# Mutating a minibinder against ornithine decarboxylase antizyme

An arginine on a helix of ornithine decarboxylase antizyme from Pristionchus pacificus stands out at this site: acidic, polar and nonpolar side chains of a 68-residue minibinder all converge on it. The structures and effects described here are computed predictions, and none has been measured.

Target sequence: MSSSIVLSNNNSNSNSMSMIGQSPPCCSDVPNTPASEEMTRMVKNVVASWEWVPLGKDKVGIIIPADQDHRQVHKSRFVDLLEFCDETMKVKEVIAVFGRADLTVAAGFPRTLRYVGFRVVAPENFPPTLDATTHFAMTYVV

Starting binder: MTKEEVIKEMDREFDKEFNKKMDEFFAKNGHELEPLTPEQEKEIDDFRRKLSKRLMKKYLDKLLKALN

Predicted complex (target, then binder):
Amino acid sequence: MSSSIVLSNNNSNSNSMSMIGQSPPCCSDVPNTPASEEMTRMVKNVVASWEWVPLGKDKVGIIIPADQDHRQVHKSRFVDLLEFCDETMKVKEVIAVFGRADLTVAAGFPRTLRYVGFRVVAPENFPPTLDATTHFAMTYVV
Amino acid sequence: MTKEEVIKEMDREFDKEFNKKMDEFFAKNGHELEPLTPEQEKEIDDFRRKLSKRLMKKYLDKLLKALN
């Protein structure tokens, strides 16, 4: 009883078929581990709107709004996230992922990533789960 | 100056110099959001490392004094 409260019940009041409309479970090949839960917290701790996904065996993606204002990014927490990815998640690459539609040279955040040491990912080097025609990606090799 | 003030000054100078280099680089070498050749990535990476080293040397004495 008490362990079932955490679900999406905020708005499921009117729907007795909640299993039909439920959001899909995590699509990663890494199930809900303590490390995955902490990864989610650390990503949200940098910017609340950010999301993350596994991108294969040794890679994680951070999903960032194309209009991300670099001034809203907690830099020390971003560094902590990169260290966590290296030390706990044992990934080889952290990939920043943006939608191309709204991304401009004046966005500012891709240059901030280049400052940190990220590099643009060529379309032929995209992870198979990302579509290079609709997304822009920069990678940090740990 | 405090440690925090020295770090902020270093960060501002790094940001200014890096952005100037990137503006010059991309004025010559096309679009900022395109993949670069390995040689172009090396040029940027070398500049970033040299700038970081130069600023650390420049500010080292101020950082040491700020630890008092």

That arginine is the target's R111. It meets N19, M22 and D23 on the binder's first helix and E32 in the loop leading to the second helix. Nearby lie the target's R114, Y115 and R119, and a nonpolar patch formed by L103, P110 and F136.

## 1. E32W/R48E

With E32W/R48E, predicted binding is greatly reduced from the start. The binder's E32 had formed a salt bridge with target R111, and its second-helix R48 had rested against target Y115. No reliable placement emerges for the mutant, so its contacts are unknown.

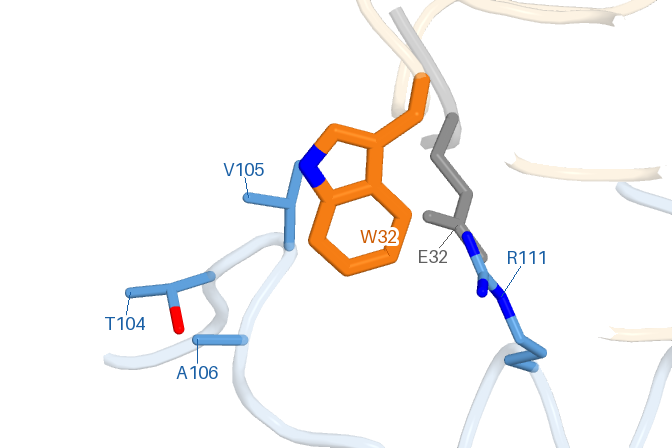
E32W overlaid on the earlier pose near V105 and R111, with the old side chain gray, the new one orange and target residues blue. In every panel, a dashed line is a polar contact in that particular model; the text follows the consensus of the predictions, so the two can differ.

## 2. P35Y/E41D

P35Y/E41D is predicted to bind far more weakly than the start. The loop's P35 had touched target V120 and A122, while E41 on the second helix had paired with target R114. The new complex is uncertain; a looser loop or an acid with less reach could be responsible.

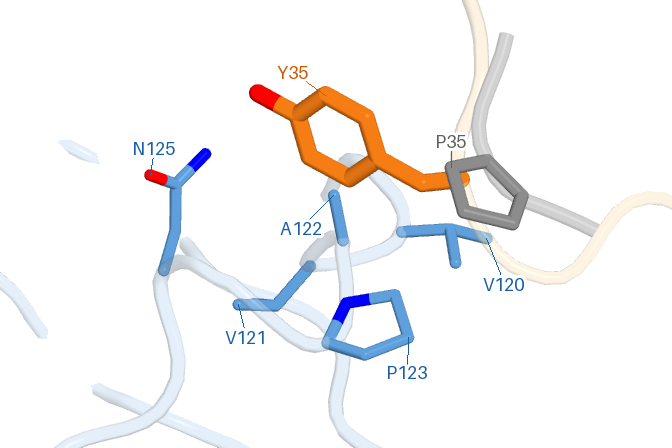
P35Y superimposed on the earlier pose, beside target V120, A122 and P123.

## 3. F18H/R48I

F18H/R48I sharply reduces predicted binding. In the starting binder, F18 on the first helix lies against target R114 and Y115, and R48 also meets Y115. Both replacements are smaller and may cover this surface poorly, though the mutant cannot be placed with confidence.

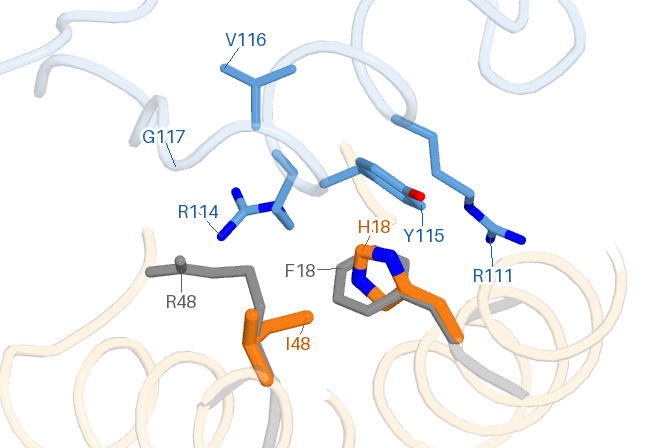
F18H/R48I overlaid on the earlier pose, with target R111, R114 and Y115.

## 4. E34T/R48W

Predicted binding falls steeply with E34T/R48W. The binder's loop residue E34 had only grazed target V120, which makes replacing R48 beside target Y115 the likelier cause. Without a dependable structure, that remains a guess.

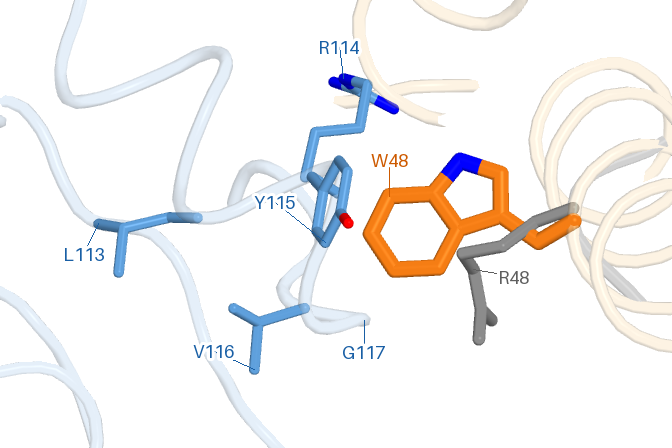
R48W set on the earlier pose, near target R114, Y115 and G117.

## 5. E32F/R48E

E32F/R48E is expected to bind much more weakly than the start. As in design 1, an aromatic ring replaces an acid paired with target R111, and the binder's charge beside target Y115 is reversed. The binding position is unresolved, and either mutation could be at fault.

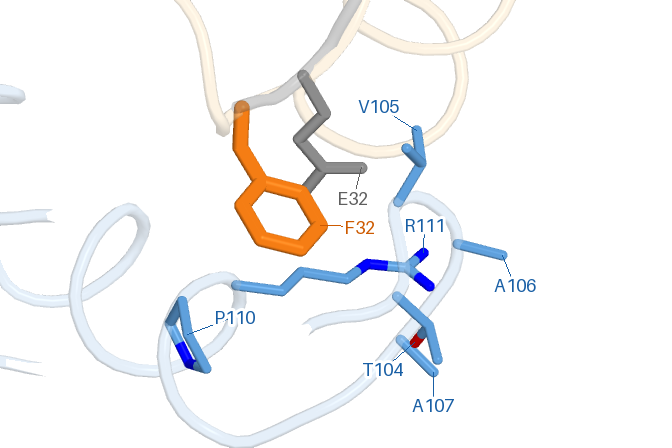
E32F among target V105, P110 and R111.

## 6. F14Y/I44A

F14Y/I44A reduces predicted binding. On the first helix, Y14 touches target Y115 as F14 did; on the second, A44 loses the faint contact that I44 made with target R114. The binder's R48 gains a hydrogen bond to the R114 backbone, so the contacts do not readily explain the decline.

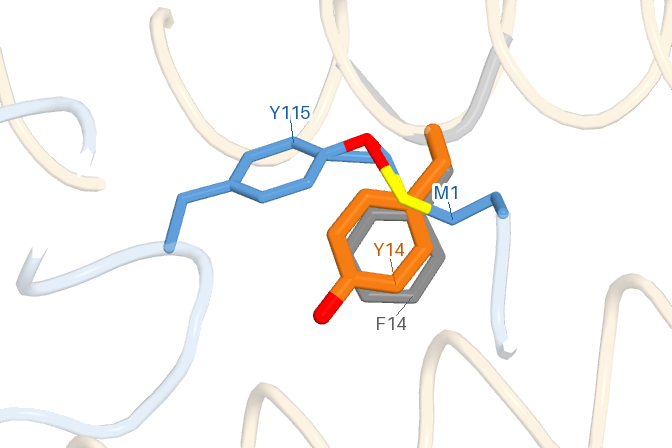
F14Y near target M1 and Y115, with the old binder overlaid on the new pose.

## 7. L36K/R48K

For L36K/R48K, predicted binding is greatly reduced. The loop's L36 had brushed target R114, where a lysine might be repelled. K48 keeps its charge but lacks the flat guanidinium group that may suit target Y115. The modelled complex is too uncertain to test either idea.

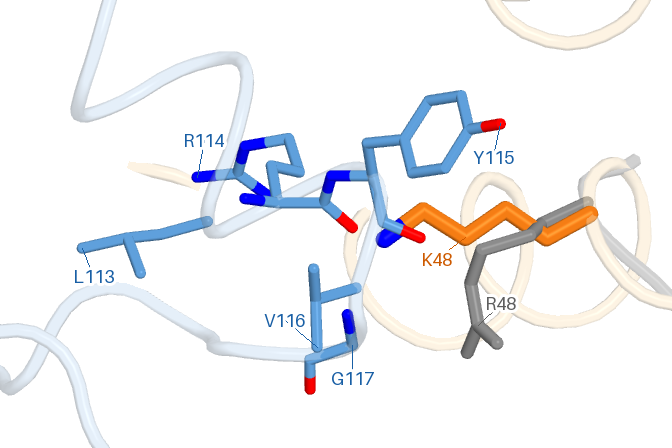
R48K superimposed on the earlier pose, alongside target R114 and Y115.

## 8. D11K/L33D

D11K/L33D is predicted to bind far more weakly. D11 on the first helix had scarcely reached target Y115, whereas the loop's L33 had nestled against target L103, P110 and F136. Burying a charge on that patch is probably costly, although no clear binding position emerges.

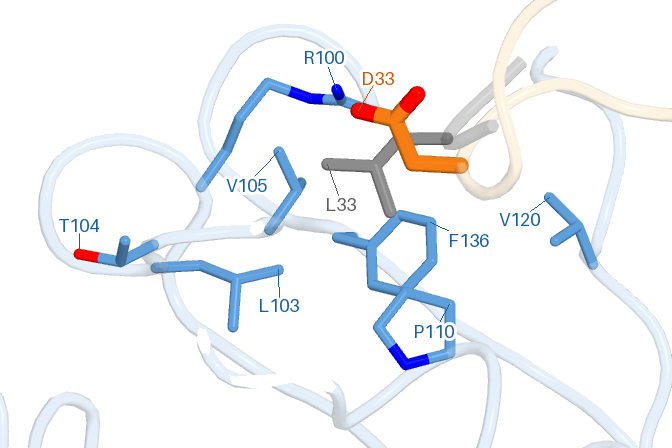
L33D facing target L103, P110 and F136.

## 9. D45E/R48F

A large drop in predicted binding follows D45E/R48F. Of these second-helix residues, D45 had no lasting target contact and R48 lay against target Y115. The mutant's placement is unreliable. Every R48 replacement has fared badly, but always alongside another mutation. The start remains the best design so far.

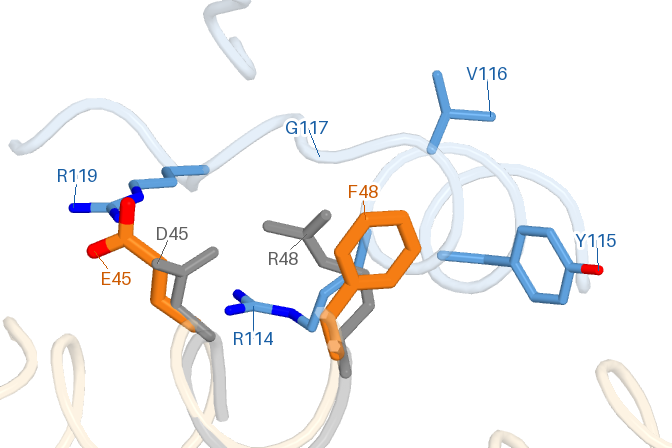
D45E/R48F overlaid on the earlier pose, with target R114, Y115 and R119.

## 10. D15E/N19D

D15E/N19D improves predicted binding. On the first helix, D15 had only skimmed target Y115; the longer E15 rests against it and forms a salt bridge with target K75. N19 had hydrogen-bonded to target R111, and D19 makes both a salt bridge and a backbone hydrogen bond there. The binder's R48 also gains a hydrogen bond to the backbone of target R114. Better charge pairing is a plausible reason, and both mutations are carried forward.

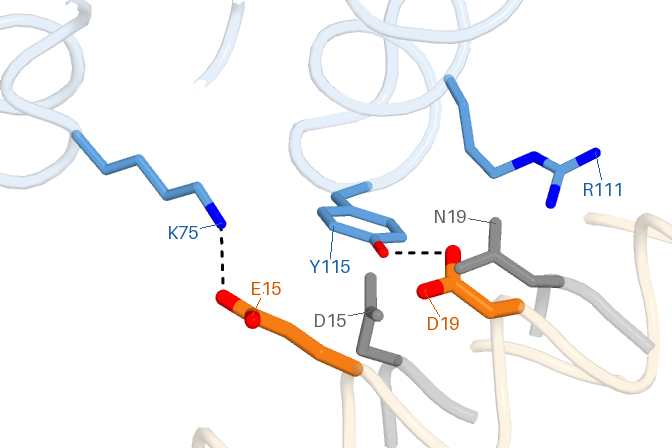
D15E/N19D with target K75, R111 and Y115.

## 11. D23F/L33F

Compared with design 10, D23F/L33F is predicted to bind much more weakly. Phenylalanine cannot keep the salt bridge from binder D23 to target R111, and its ring may fit the nonpolar patch less well than L33. There is no trustworthy structure to separate these effects.

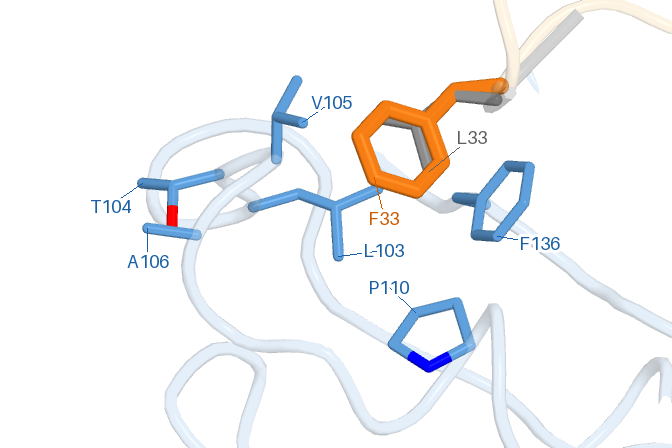
L33F beside target L103, V105, P110 and F136.

## 12. E15D/M22Q

Predicted binding is reduced by E15D/M22Q. The binder's D15 still touches target Y115 but loses the salt bridge to K75, suggesting that the acid's length matters. Q22 lies against target R111 as M22 did, though its greater polarity may also carry a cost.

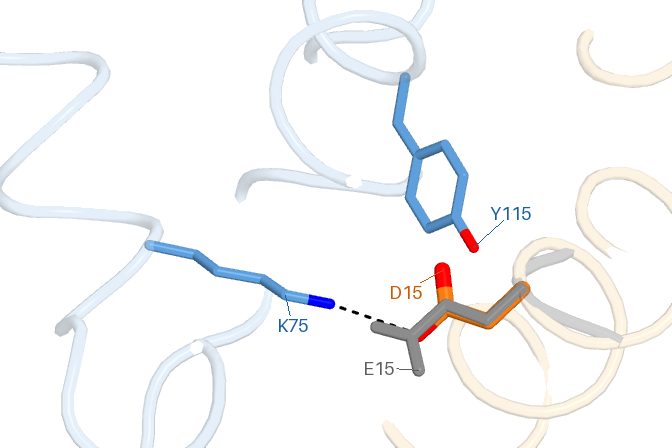
E15D near target K75 and Y115, with the old binder placed on the new pose.

## 13. E15Y/D23G

E15Y/D23G is predicted to bind more weakly than design 10. The binder's Y15 contacts target H70, T112 and Y115 but gives up the K75 salt bridge. G23 hardly reaches target R111, with which D23 had paired, and glycine may loosen the helix. The added aromatic contact apparently does not compensate.

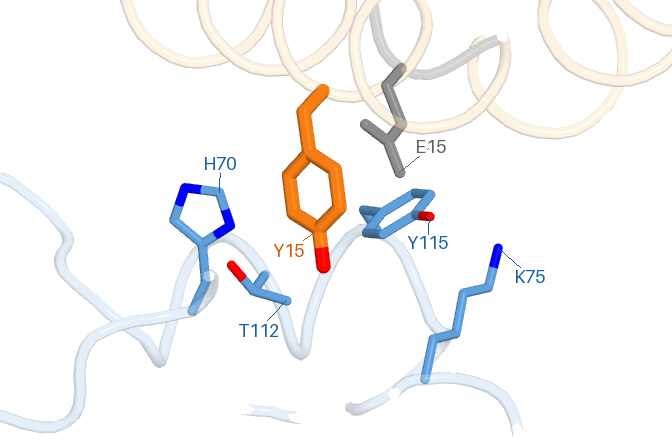
E15Y among target H70, K75, T112 and Y115.

## 14. D19M/E32S

With D19M/E32S, predicted binding drops sharply. Both binder acids had formed salt bridges with target R111, one from the first helix and one from the loop. Neutral replacements probably leave that arginine less well compensated, though their contacts cannot be assigned.

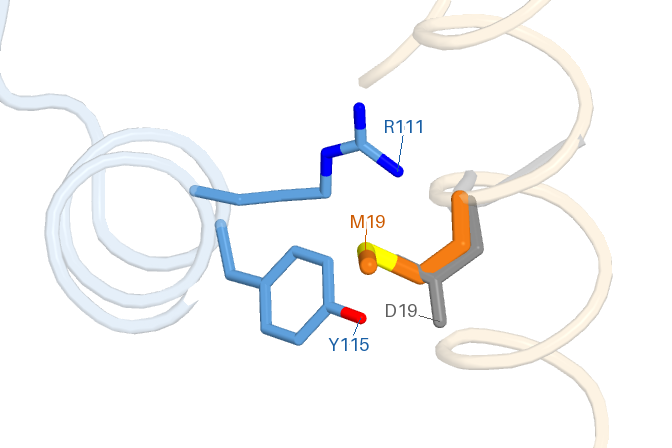
D19M set on the earlier pose, next to target R111 and Y115.

## 15. P38E/R49K

With P38E/R49K, predicted binding is greatly improved over design 10. Neither second-helix position had a stable target contact. E38 now forms a salt bridge with target R119, while K49 remains unengaged. The binder shifts, and its E32 gains contact with target V105. The new charge pair is the likeliest explanation, but neither mutation is tested alone. Both are kept in the best design so far.

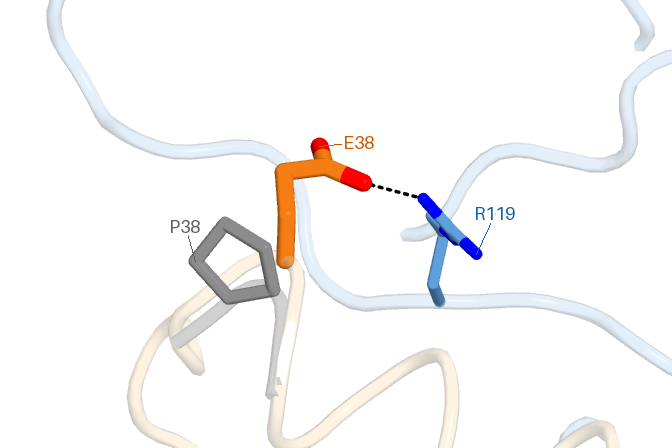
P38E with target R119.

## 16. E15L/E32W

E15L/E32W is predicted to bind far more weakly than design 15. The binder's L15 still meets target Y115, and W32 lies against V105, P110 and R111, but the salt bridges these positions made to K75 and R111 are gone. Binder F18 and M22 also lose contact with R111, and D19 no longer rests on Y115. Nonpolar bulk seems a poor substitute for charge here.

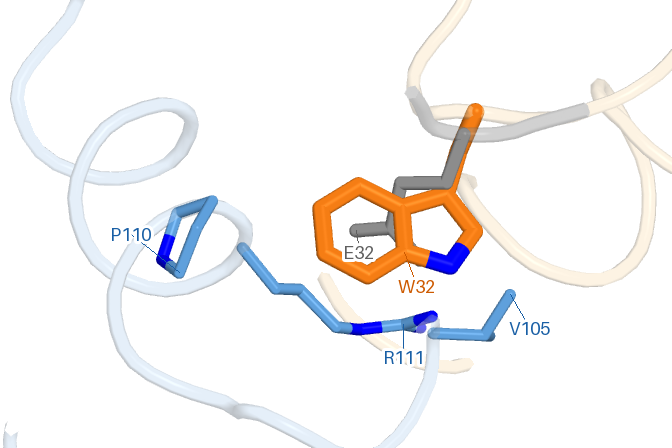
E32W beside target V105, P110 and R111.

## 17. E32Y/L33S

E32Y/L33S greatly reduces predicted binding. In the loop, Y32 touches target A106 and R111, but offers R111 a hydrogen bond in place of a salt bridge. Where L33 had spanned target L103, T104, V105, P110 and F136, the small S33 reaches only V105, probably leaving the patch exposed. Binder F18 and M22 also come away from R111.

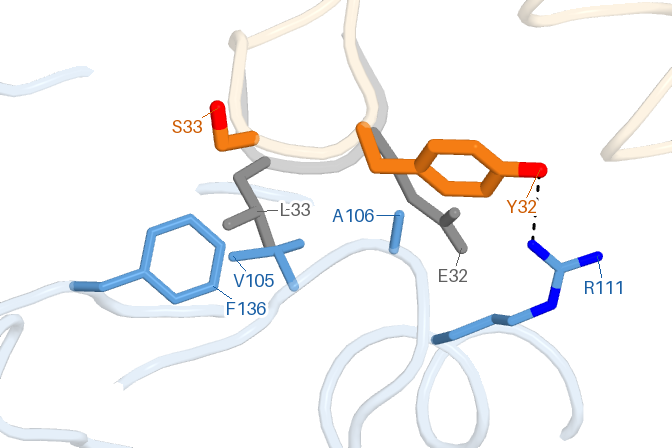
E32Y/L33S near target V105, A106, R111 and F136, with the old binder overlaid on the new pose.

## 18. F18W/M22Y

Much weaker binding is predicted for F18W/M22Y. The binder's W18 keeps target R114 and Y115 but loses R111. Y22 retains the methionine's contact with R111, hydrogen-bonds to its backbone and reaches R114. The binder shifts, however, and its E15 and D19 lose their contacts with Y115, perhaps because the larger rings displace the first helix.

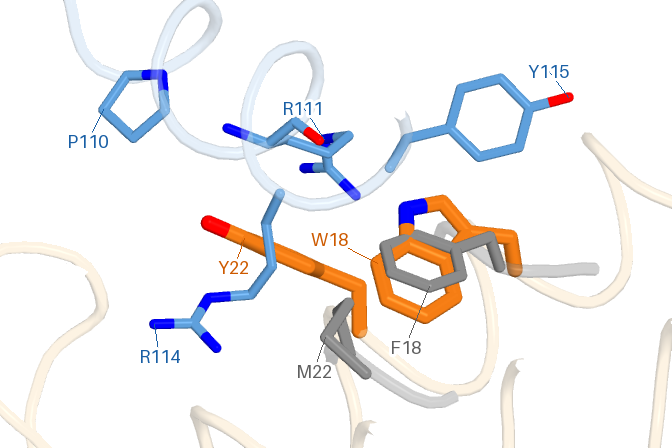
F18W/M22Y with target P110, R111, R114 and Y115.

## 19. H31Y/L36N

H31Y/L36N reduces predicted binding relative to design 15. In the loop, Y31 loses a marginal contact with target V105, while N36 hydrogen-bonds to target R114, which L36 had only brushed. The binder moves so that its M22 and D23 meet target Y115 in place of F14 and E15, and F18 leaves target R111. This rearrangement may cost more than the new bonds provide.

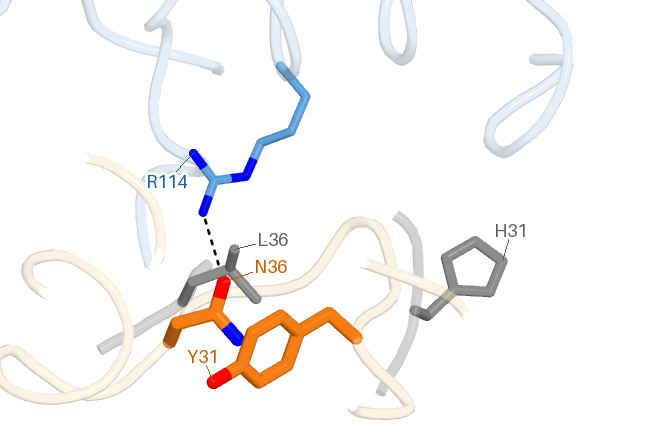
H31Y/L36N and target R114, with the old binder superimposed on the new pose.

## What the predictions favor

Design 15 is the best overall. It carries D15E/N19D/P38E/R49K, has a confidently modelled interface, and is predicted to bind far more tightly than the start.

Final binder: MTKEEVIKEMDREFEKEFDKKMDEFFAKNGHELEPLTEEQEKEIDDFRKKLSKRLMKKYLDKLLKALN

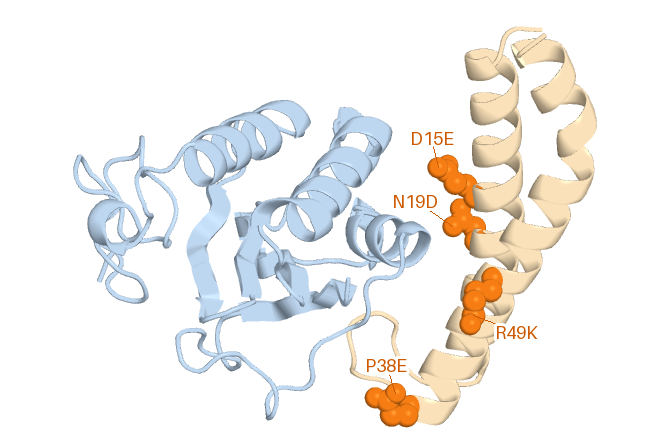
The final complex, with the target pale blue, the binder pale orange and side chains that differ from the start as orange spheres.

The predictions favor acids placed within reach of the target's basic residues. Binder D19, D23 and E32 surround target R111, E15 pairs with K75, E41 with R114, and E38 and D45 with R119. Length appears to count: at binder position 15, glutamate forms the salt bridge and aspartate does not.

They also favor nonpolar side chains of fitting size. Binder L33 covers the target patch around L103, P110 and F136, and P35 sits on V120 and A122. Binder F14 and F18 lie against target Y115, with F18 and M22 along R111. Arginine appears preferred at binder position 48, where it hydrogen-bonds to the backbone of target R114 and touches G117.

Because mutations come in pairs, the lessons for single positions are inferences. The predictions argue against neutralizing the acids facing the target's K75 and R111, replacing binder R48, swapping L33 for a polar or aromatic residue, and enlarging F18 and M22 together.